The target was 2-amino-4-hydroxy-6-hydroxymethyldihydropteridine pyrophosphokinase from Gammaproteobacteria.

Target sequence: MTRCYIGLGSNLADPAGQLRSALDAMAEIAHTQLVESSPFYTSAPVGPGEQPDYVNAVAALDTDLSPEALLDALQSIENVHGRERTVRWGARTLDLDVLLFGNQTLETDRLSVPHPRIPERNFVLVPLADVAPDLVMPDGTPLRALLDQCPANRLHRL

Starting minibinder sequence: QKYYSLEEMKRFYEEAAKLAPEPEFERAYKRFLARLEKASDEESVNRAFIIFLVAVYTAVRAAEEEQQ

This is the structural model for those sequences.
Amino acid sequence: MTRCYIGLGSNLADPAGQLRSALDAMAEIAHTQLVESSPFYTSAPVGPGEQPDYVNAVAALDTDLSPEALLDALQSIENVHGRERTVRWGARTLDLDVLLFGNQTLETDRLSVPHPRIPERNFVLVPLADVAPDLVMPDGTPLRALLDQCPANRLHRL
Amino acid sequence: QKYYSLEEMKRFYEEAAKLAPEPEFERAYKRFLARLEKASDEESVNRAFIIFLVAVYTAVRAAEEEQQ
């Protein structure tokens, strides 16, 4: 099995409930085991058009799926959780992102691994450190170094 | 969140039984029934079904990938 890390976020009604439901669904992905999940965190909205606060977490999975098959599974979880709701500018009620897939570096039409925004987002880096404190990125960069360099954003454990 | 009717659930079950590998289907269905036993309202029934959908869909997709 390959260790992978999934970023979770939700920004509409009962976002913590949506993350719990998504974690339950991830535990049922074929050929995959949910190893652990981080605490939930809130982050501030950003940008000129206001958005509700996101609740964020990270999950650790062990999988025998390919990266593309895992992405298909995660997209099916997103689809069944949020397709029936109206959201502005394509925002989803649930976002599931492949952050890391073993030590692989992948760039395809559908998938970039490591996820390119990991170094920029404390709402990813903090919960990722909760489940993988000794993580080293495929390029050799320790997760701790990314945390030290990340721009300050307000982040609150729930 | 999308809600599924009993007829949609029955139709999915029939198609899933044909497409998913038997061990993965049986595991997913057993877990679905266990969640239904604990379900107390329409929302929890629907959530149990959504989780079953994901388990079967990913098993079918994994089996298709092995054929490629």

All structures and binding effects described here were computed rather than measured, and experiments might show otherwise.

The first round introduced T58I/A59G/R61I into the binder and was disfavored by the calculation. These substitutions, all in helix 3, removed a hydroxyl group and a positive charge and added a glycine, which tends to destabilize helices. Neither the starting design nor the variant could be placed reliably on the target, so no contact explained the difference. The starting design remained the parent sequence.

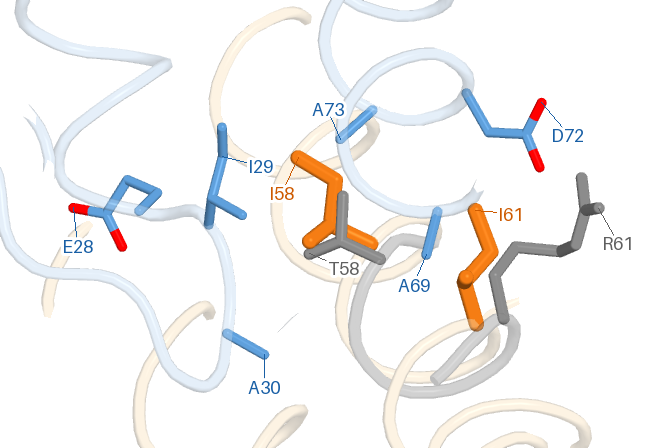
Binder substitutions T58I and R61I near target residues E28, I29, A30, D72 and A73, with old side chains in gray, new ones in orange and the target's residues in blue. Each close-up shows one of several predicted models, with close polar atoms joined by dashes; a bond that most other predictions lack is treated as absent in the text.

In round 2, T58Y/A59W/E65L came out behind in the prediction. Helix 3 gained bulky aromatic rings and exchanged an acidic side chain for a hydrophobic one. The added nonpolar surface did not produce a well-defined complex, and the variant was discarded.

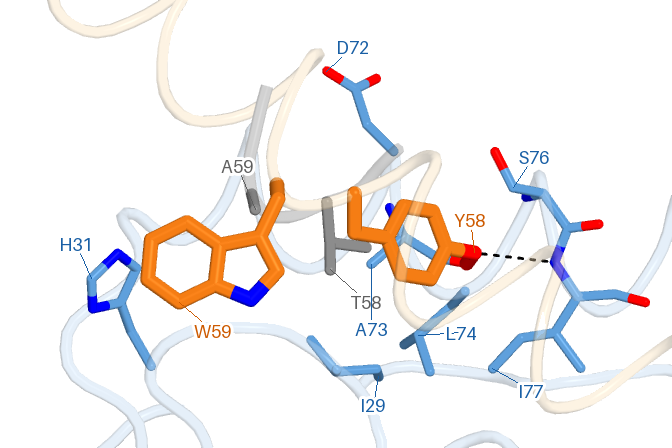
Binder substitutions T58Y and A59W, with target residues including I29, H31, A73 and I77.

Round 3 tested Y57W/A59G/R61E, and the predicted effect was negative. The variant enlarged an aromatic ring, reversed a charge and again placed glycine in helix 3. Every variant so far had replaced binder A59, but always alongside other changes and without a dependable binding geometry, so that position could not be singled out.

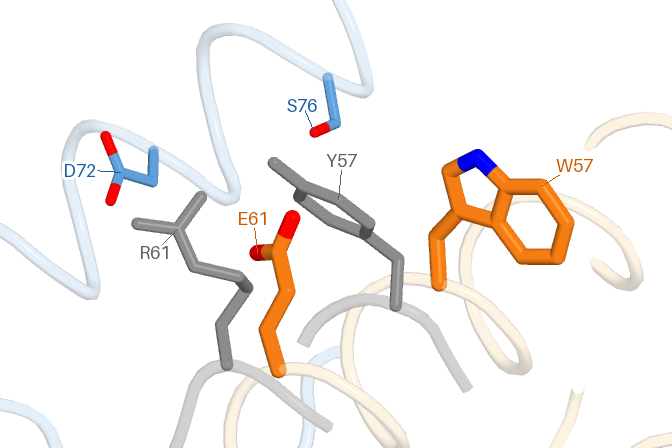
Binder substitutions Y57W and R61E beside target D72 and S76.

The single substitution K2H, in round 4, was favored by the calculation. It replaced a flexible, positively charged lysine in the binder's N-terminal loop with a shorter, largely neutral side chain. The binder now had a definable position, with helix 3 lying against the target, yet H2 itself formed no persistent interaction there, and its contacts did not account for the gain. The K2H variant became the parent sequence.

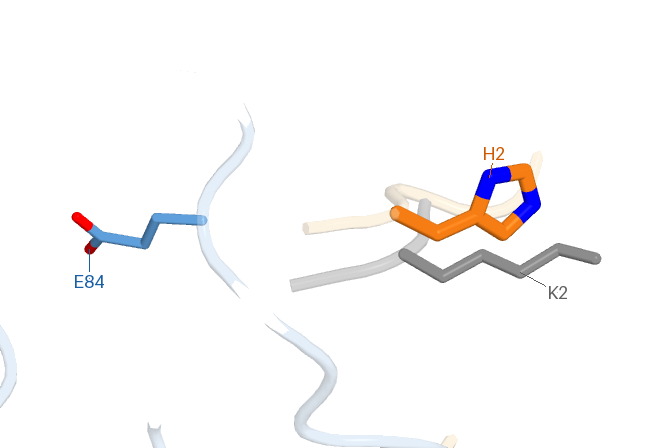
Binder substitution K2H, shown with target E84.

In round 5, V54L was predicted to be severely damaging. In the parent sequence, V54 projected from helix 3 and rested against target A25 and I77, spanning two target helices. With leucine, the complex no longer had a reliable arrangement. Both side chains are hydrophobic, so the result suggested a constraint of shape: the site probably suited the compact valine and left little room for leucine's longer reach.

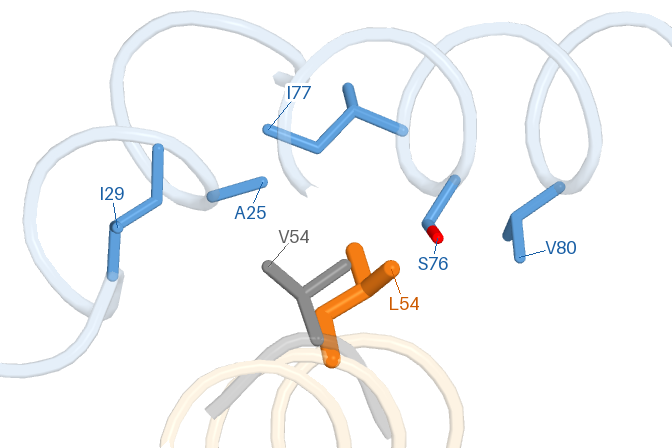
Binder substitution V54L among target A25, I29, S76, I77 and V80.

Round 6 combined E24Y/Y57V/A62S, which the calculation disfavored. Binder Y57 had lain against target S76, whereas binder E24, in helix 2, had only grazed target H31, and binder A62 had made marginal contact with target H31 and L65. The variant could not be positioned with confidence. Exchanging tyrosine for valine, a smaller residue and a modest helix former, may have contributed, but the three effects were not separable.

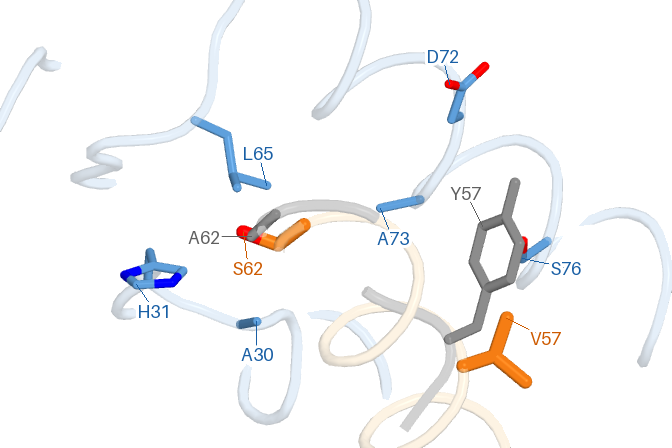
Binder substitutions A62S and Y57V, with target residues including H31, L65, D72 and S76.

V54I/A55N/A59P, tested in round 7, came out far behind in the prediction. Before the change, binder V54 had contacted target A25 and I77, binder A55 had sat against target E28, and binder A59 had brushed target A30. Afterwards no dependable binding mode was found. Proline lacks the amide hydrogen needed within a helix and may have distorted helix 3, although crowding by the larger residues at positions 54 and 55 was also plausible.

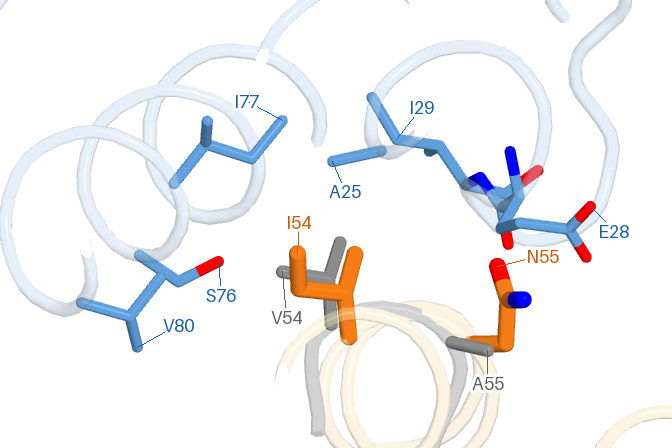
Binder substitutions V54I and A55N, superimposed on the parent's pose, near target A25, E28, I29 and I77.

In round 8, R47Q/I50R/T58S was strongly favored by the calculation. Binder R47 had rested on target S21, whereas the glutamine lay against target H81 and hydrogen bonded to it. At binder position 50, arginine preserved the packing of isoleucine against target V80 and added a hydrogen bond to that residue's backbone, a dual role suited to its aliphatic stem and polar tip. Binder S58 retained the threonine's contact with target I29 and its hydrogen bond to the backbone of target A30, but no longer reached target A73. Elsewhere, binder E24 settled against target H31. The new hydrogen bonds offered a likely explanation, although this round isolated none of the substitutions. All three joined K2H in the parent sequence.

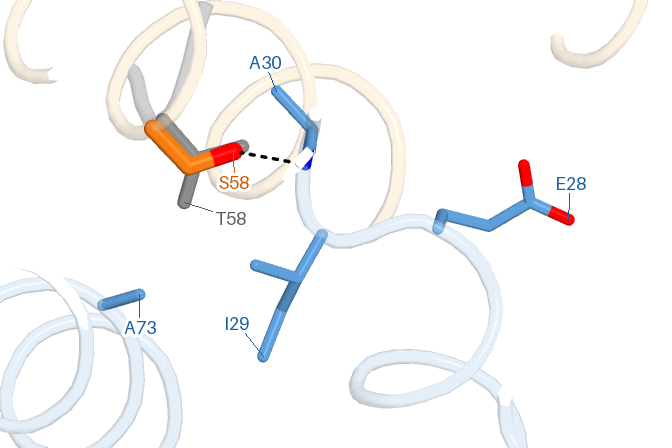
Binder substitution T58S beside target E28, I29, A30 and A73.

Round 9 introduced A55L, and the predicted effect was strongly negative. The methyl group of binder A55 had fitted against target E28, and with leucine in its place the binder lost its defined position. Helix 3 probably approached the target too closely here to accommodate a large nonpolar side chain, particularly beside a carboxylate.

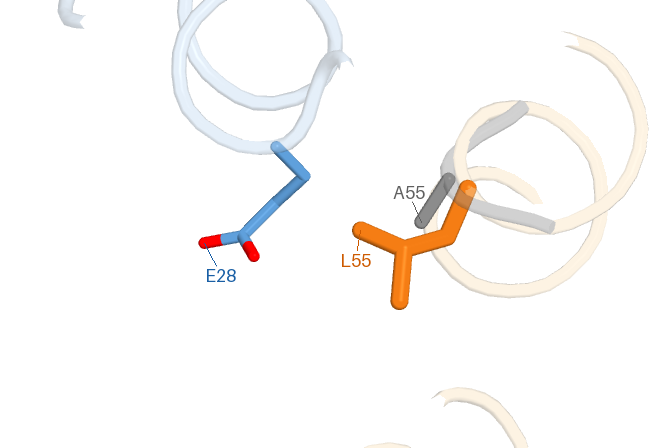
Binder substitution A55L next to target E28.

In round 10, Y57L was predicted to be tolerated. The binder's tyrosine had extended across target D72 and S76, while leucine made only glancing contact with S76. Because this loss of packing had little consequence, the aromatic ring appeared to be dispensable. The substitution offered no advantage, however, and the parent sequence kept Y57.

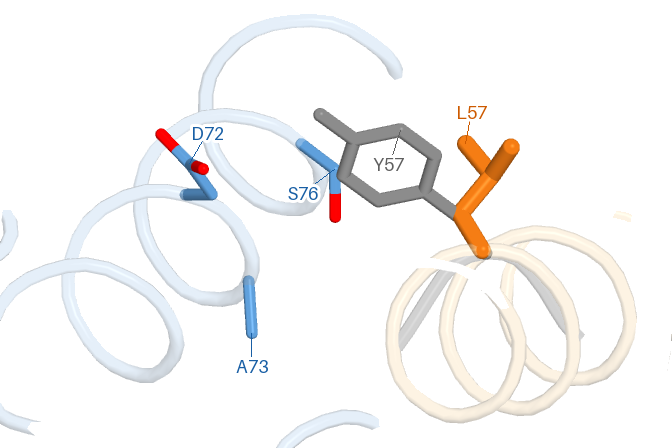
Binder substitution Y57L with target D72, A73 and S76.

E14D/A16S/L53M, in round 11, came out about level with the parent sequence in the prediction. Binder positions 14 and 16, in helix 1, had no lasting contact with the target before or after. In helix 3, the flexible methionine packed against target V80, which leucine had only skimmed, while binder Y57 lost its contact with target D72. These changes may have offset each other or simply mattered little, and the substitutions were not retained.

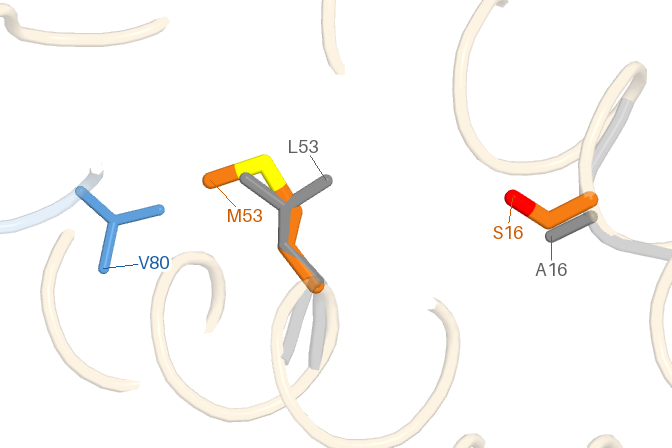
Binder substitutions L53M and A16S, shown with target V80.

Round 12 tested K30R, for which the predicted effect was neutral. Neither lysine nor arginine at this helix 2 position engaged the target consistently, and the exchange conserved the positive charge. Binder R35 ceased to pack against target E28, apparently at little cost. The parent sequence was unchanged.

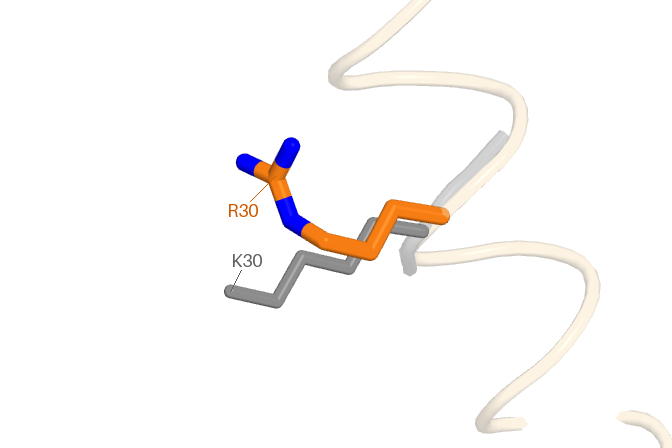
Binder substitution K30R, with no target residue near enough to be drawn.

In round 13, R31H was neither favored nor disfavored by the calculation. Binder R31, in helix 2, had lain against target E28 and formed a salt bridge with it. Histidine kept the packing and supplied a hydrogen bond instead, suggesting that a polar partner could serve here without a full charge. Binder L53 also gained packing against target V80, while binder Q47 lost its hydrogen bond to target H81. The substitution was not carried forward.

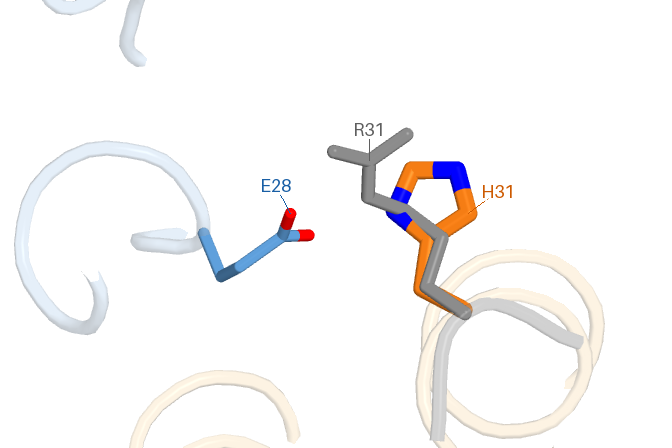
Binder substitution R31H beside target E28.

Round 14 brought V54Y/Y57D/E65W, which was predicted to be highly damaging. In the parent sequence, binder V54 had contacted target I77, binder Y57 had covered target D72 and S76, and binder E65 had hydrogen bonded to target S66. No trustworthy placement remained for the variant. Tyrosine may have overfilled a site that had not accepted leucine, aspartate may have been repelled by target D72, and tryptophan could not accept a hydrogen bond as glutamate can. The share of each was unresolved.

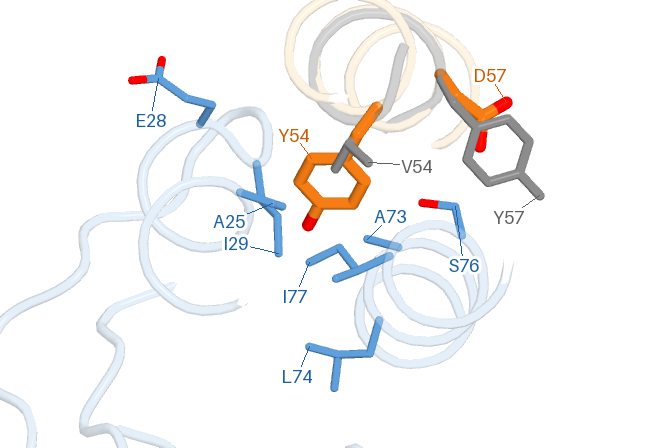
Binder substitutions V54Y and Y57D, superimposed on the parent's pose, near target A25, I29, A73, S76 and I77.

In round 15, K18P/A55S/Y57L left the prediction essentially unchanged. Binder position 18, in helix 1, made no sustained target contact as either residue. Binder S55 still fitted against target E28 and added a hydrogen bond to its backbone, while binder L57 again only brushed target S76. Packing was gained between binder L53 and target V80, but lost between binder E24 and target H31 and between binder S58 and target I29. Set beside A55L, the result suggested that small size mattered more than polarity at position 55. The parent sequence was kept.

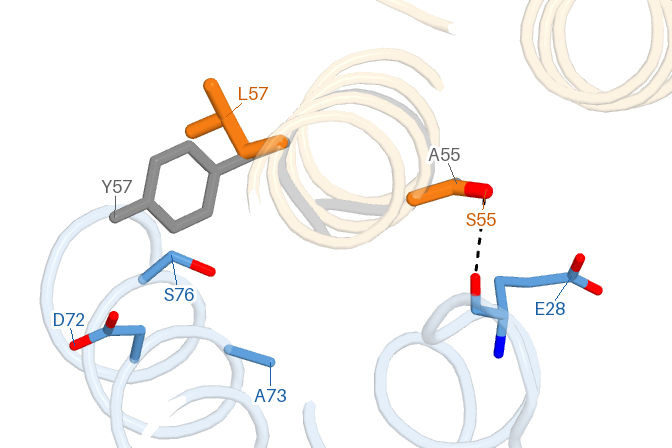
Binder substitutions A55S and Y57L with target E28, D72, A73 and S76.

R50L, in round 16, came out behind in the prediction. Leucine still lay against target V80, but its side chain could not hydrogen bond to the backbone there, and the bond between binder Q47 and target H81 also disappeared. The latter had been lost in round 13 without a net penalty, so the arginine's own polar interaction was the likelier cause. This supported a contribution from R50 to the gain in round 8, and the arginine was retained.

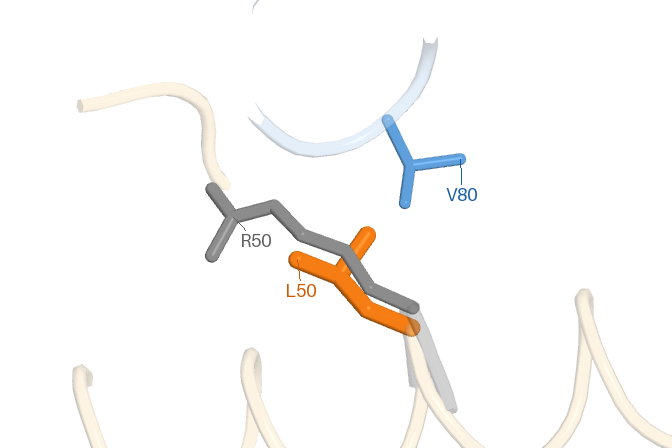
Binder substitution R50L next to target V80.

The best design overall was therefore the product of round 8, carrying K2H/R47Q/I50R/T58S. It came out far ahead of the starting design in the prediction, and its interface was modelled with confidence.

Final sequence: QHYYSLEEMKRFYEEAAKLAPEPEFERAYKRFLARLEKASDEESVNQAFRIFLVAVYSAVRAAEEEQQ

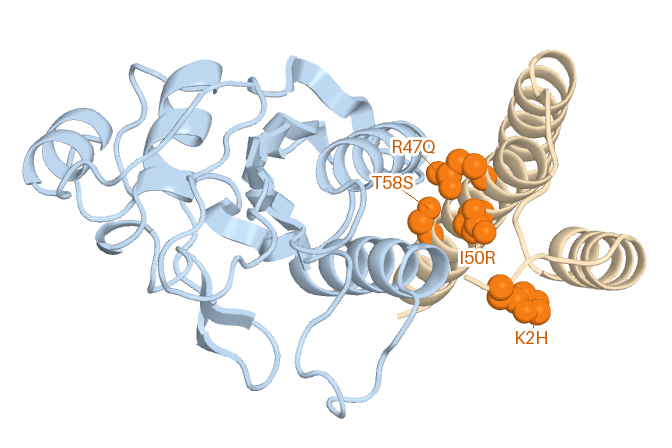
The whole final complex, with the target in pale blue, the binder in pale orange and the side chains that differ from the start as orange spheres.

Taken together, the predictions favored a binder that laid helix 3 against the target with a closely fitting center and polar groups on either side. At the center, binder I51 packed against target D24, A25 and E28, binder V54 against target I77, and binder A55 against target E28. Position 54 was best served by valine among the residues tried, and position 55 by a small residue such as alanine or serine. A small hydroxyl-bearing residue suited position 58, beside target I29 and the backbone of A30. Toward one end, the favored design paired binder Q47 with target H81 and binder R50 with target V80, where a side chain able both to pack and to donate a hydrogen bond was preferred to leucine. Toward the other, binder R61 formed a salt bridge with target D72 and binder E65 a hydrogen bond with target S66, although neither was tested alone. From helix 2, binder R31 and R35 complemented the charge of target E28. Histidine was preferred to lysine at binder position 2, for reasons the contacts did not reveal.

The calculations left latitude for leucine at binder position 57, histidine at 31 and several changes away from the interface. They argued most clearly against larger side chains at 54 or 55 and against a purely hydrophobic residue at 50. Less certainly, since the evidence came only from combined substitutions, they also favored keeping glycine and proline out of helix 3.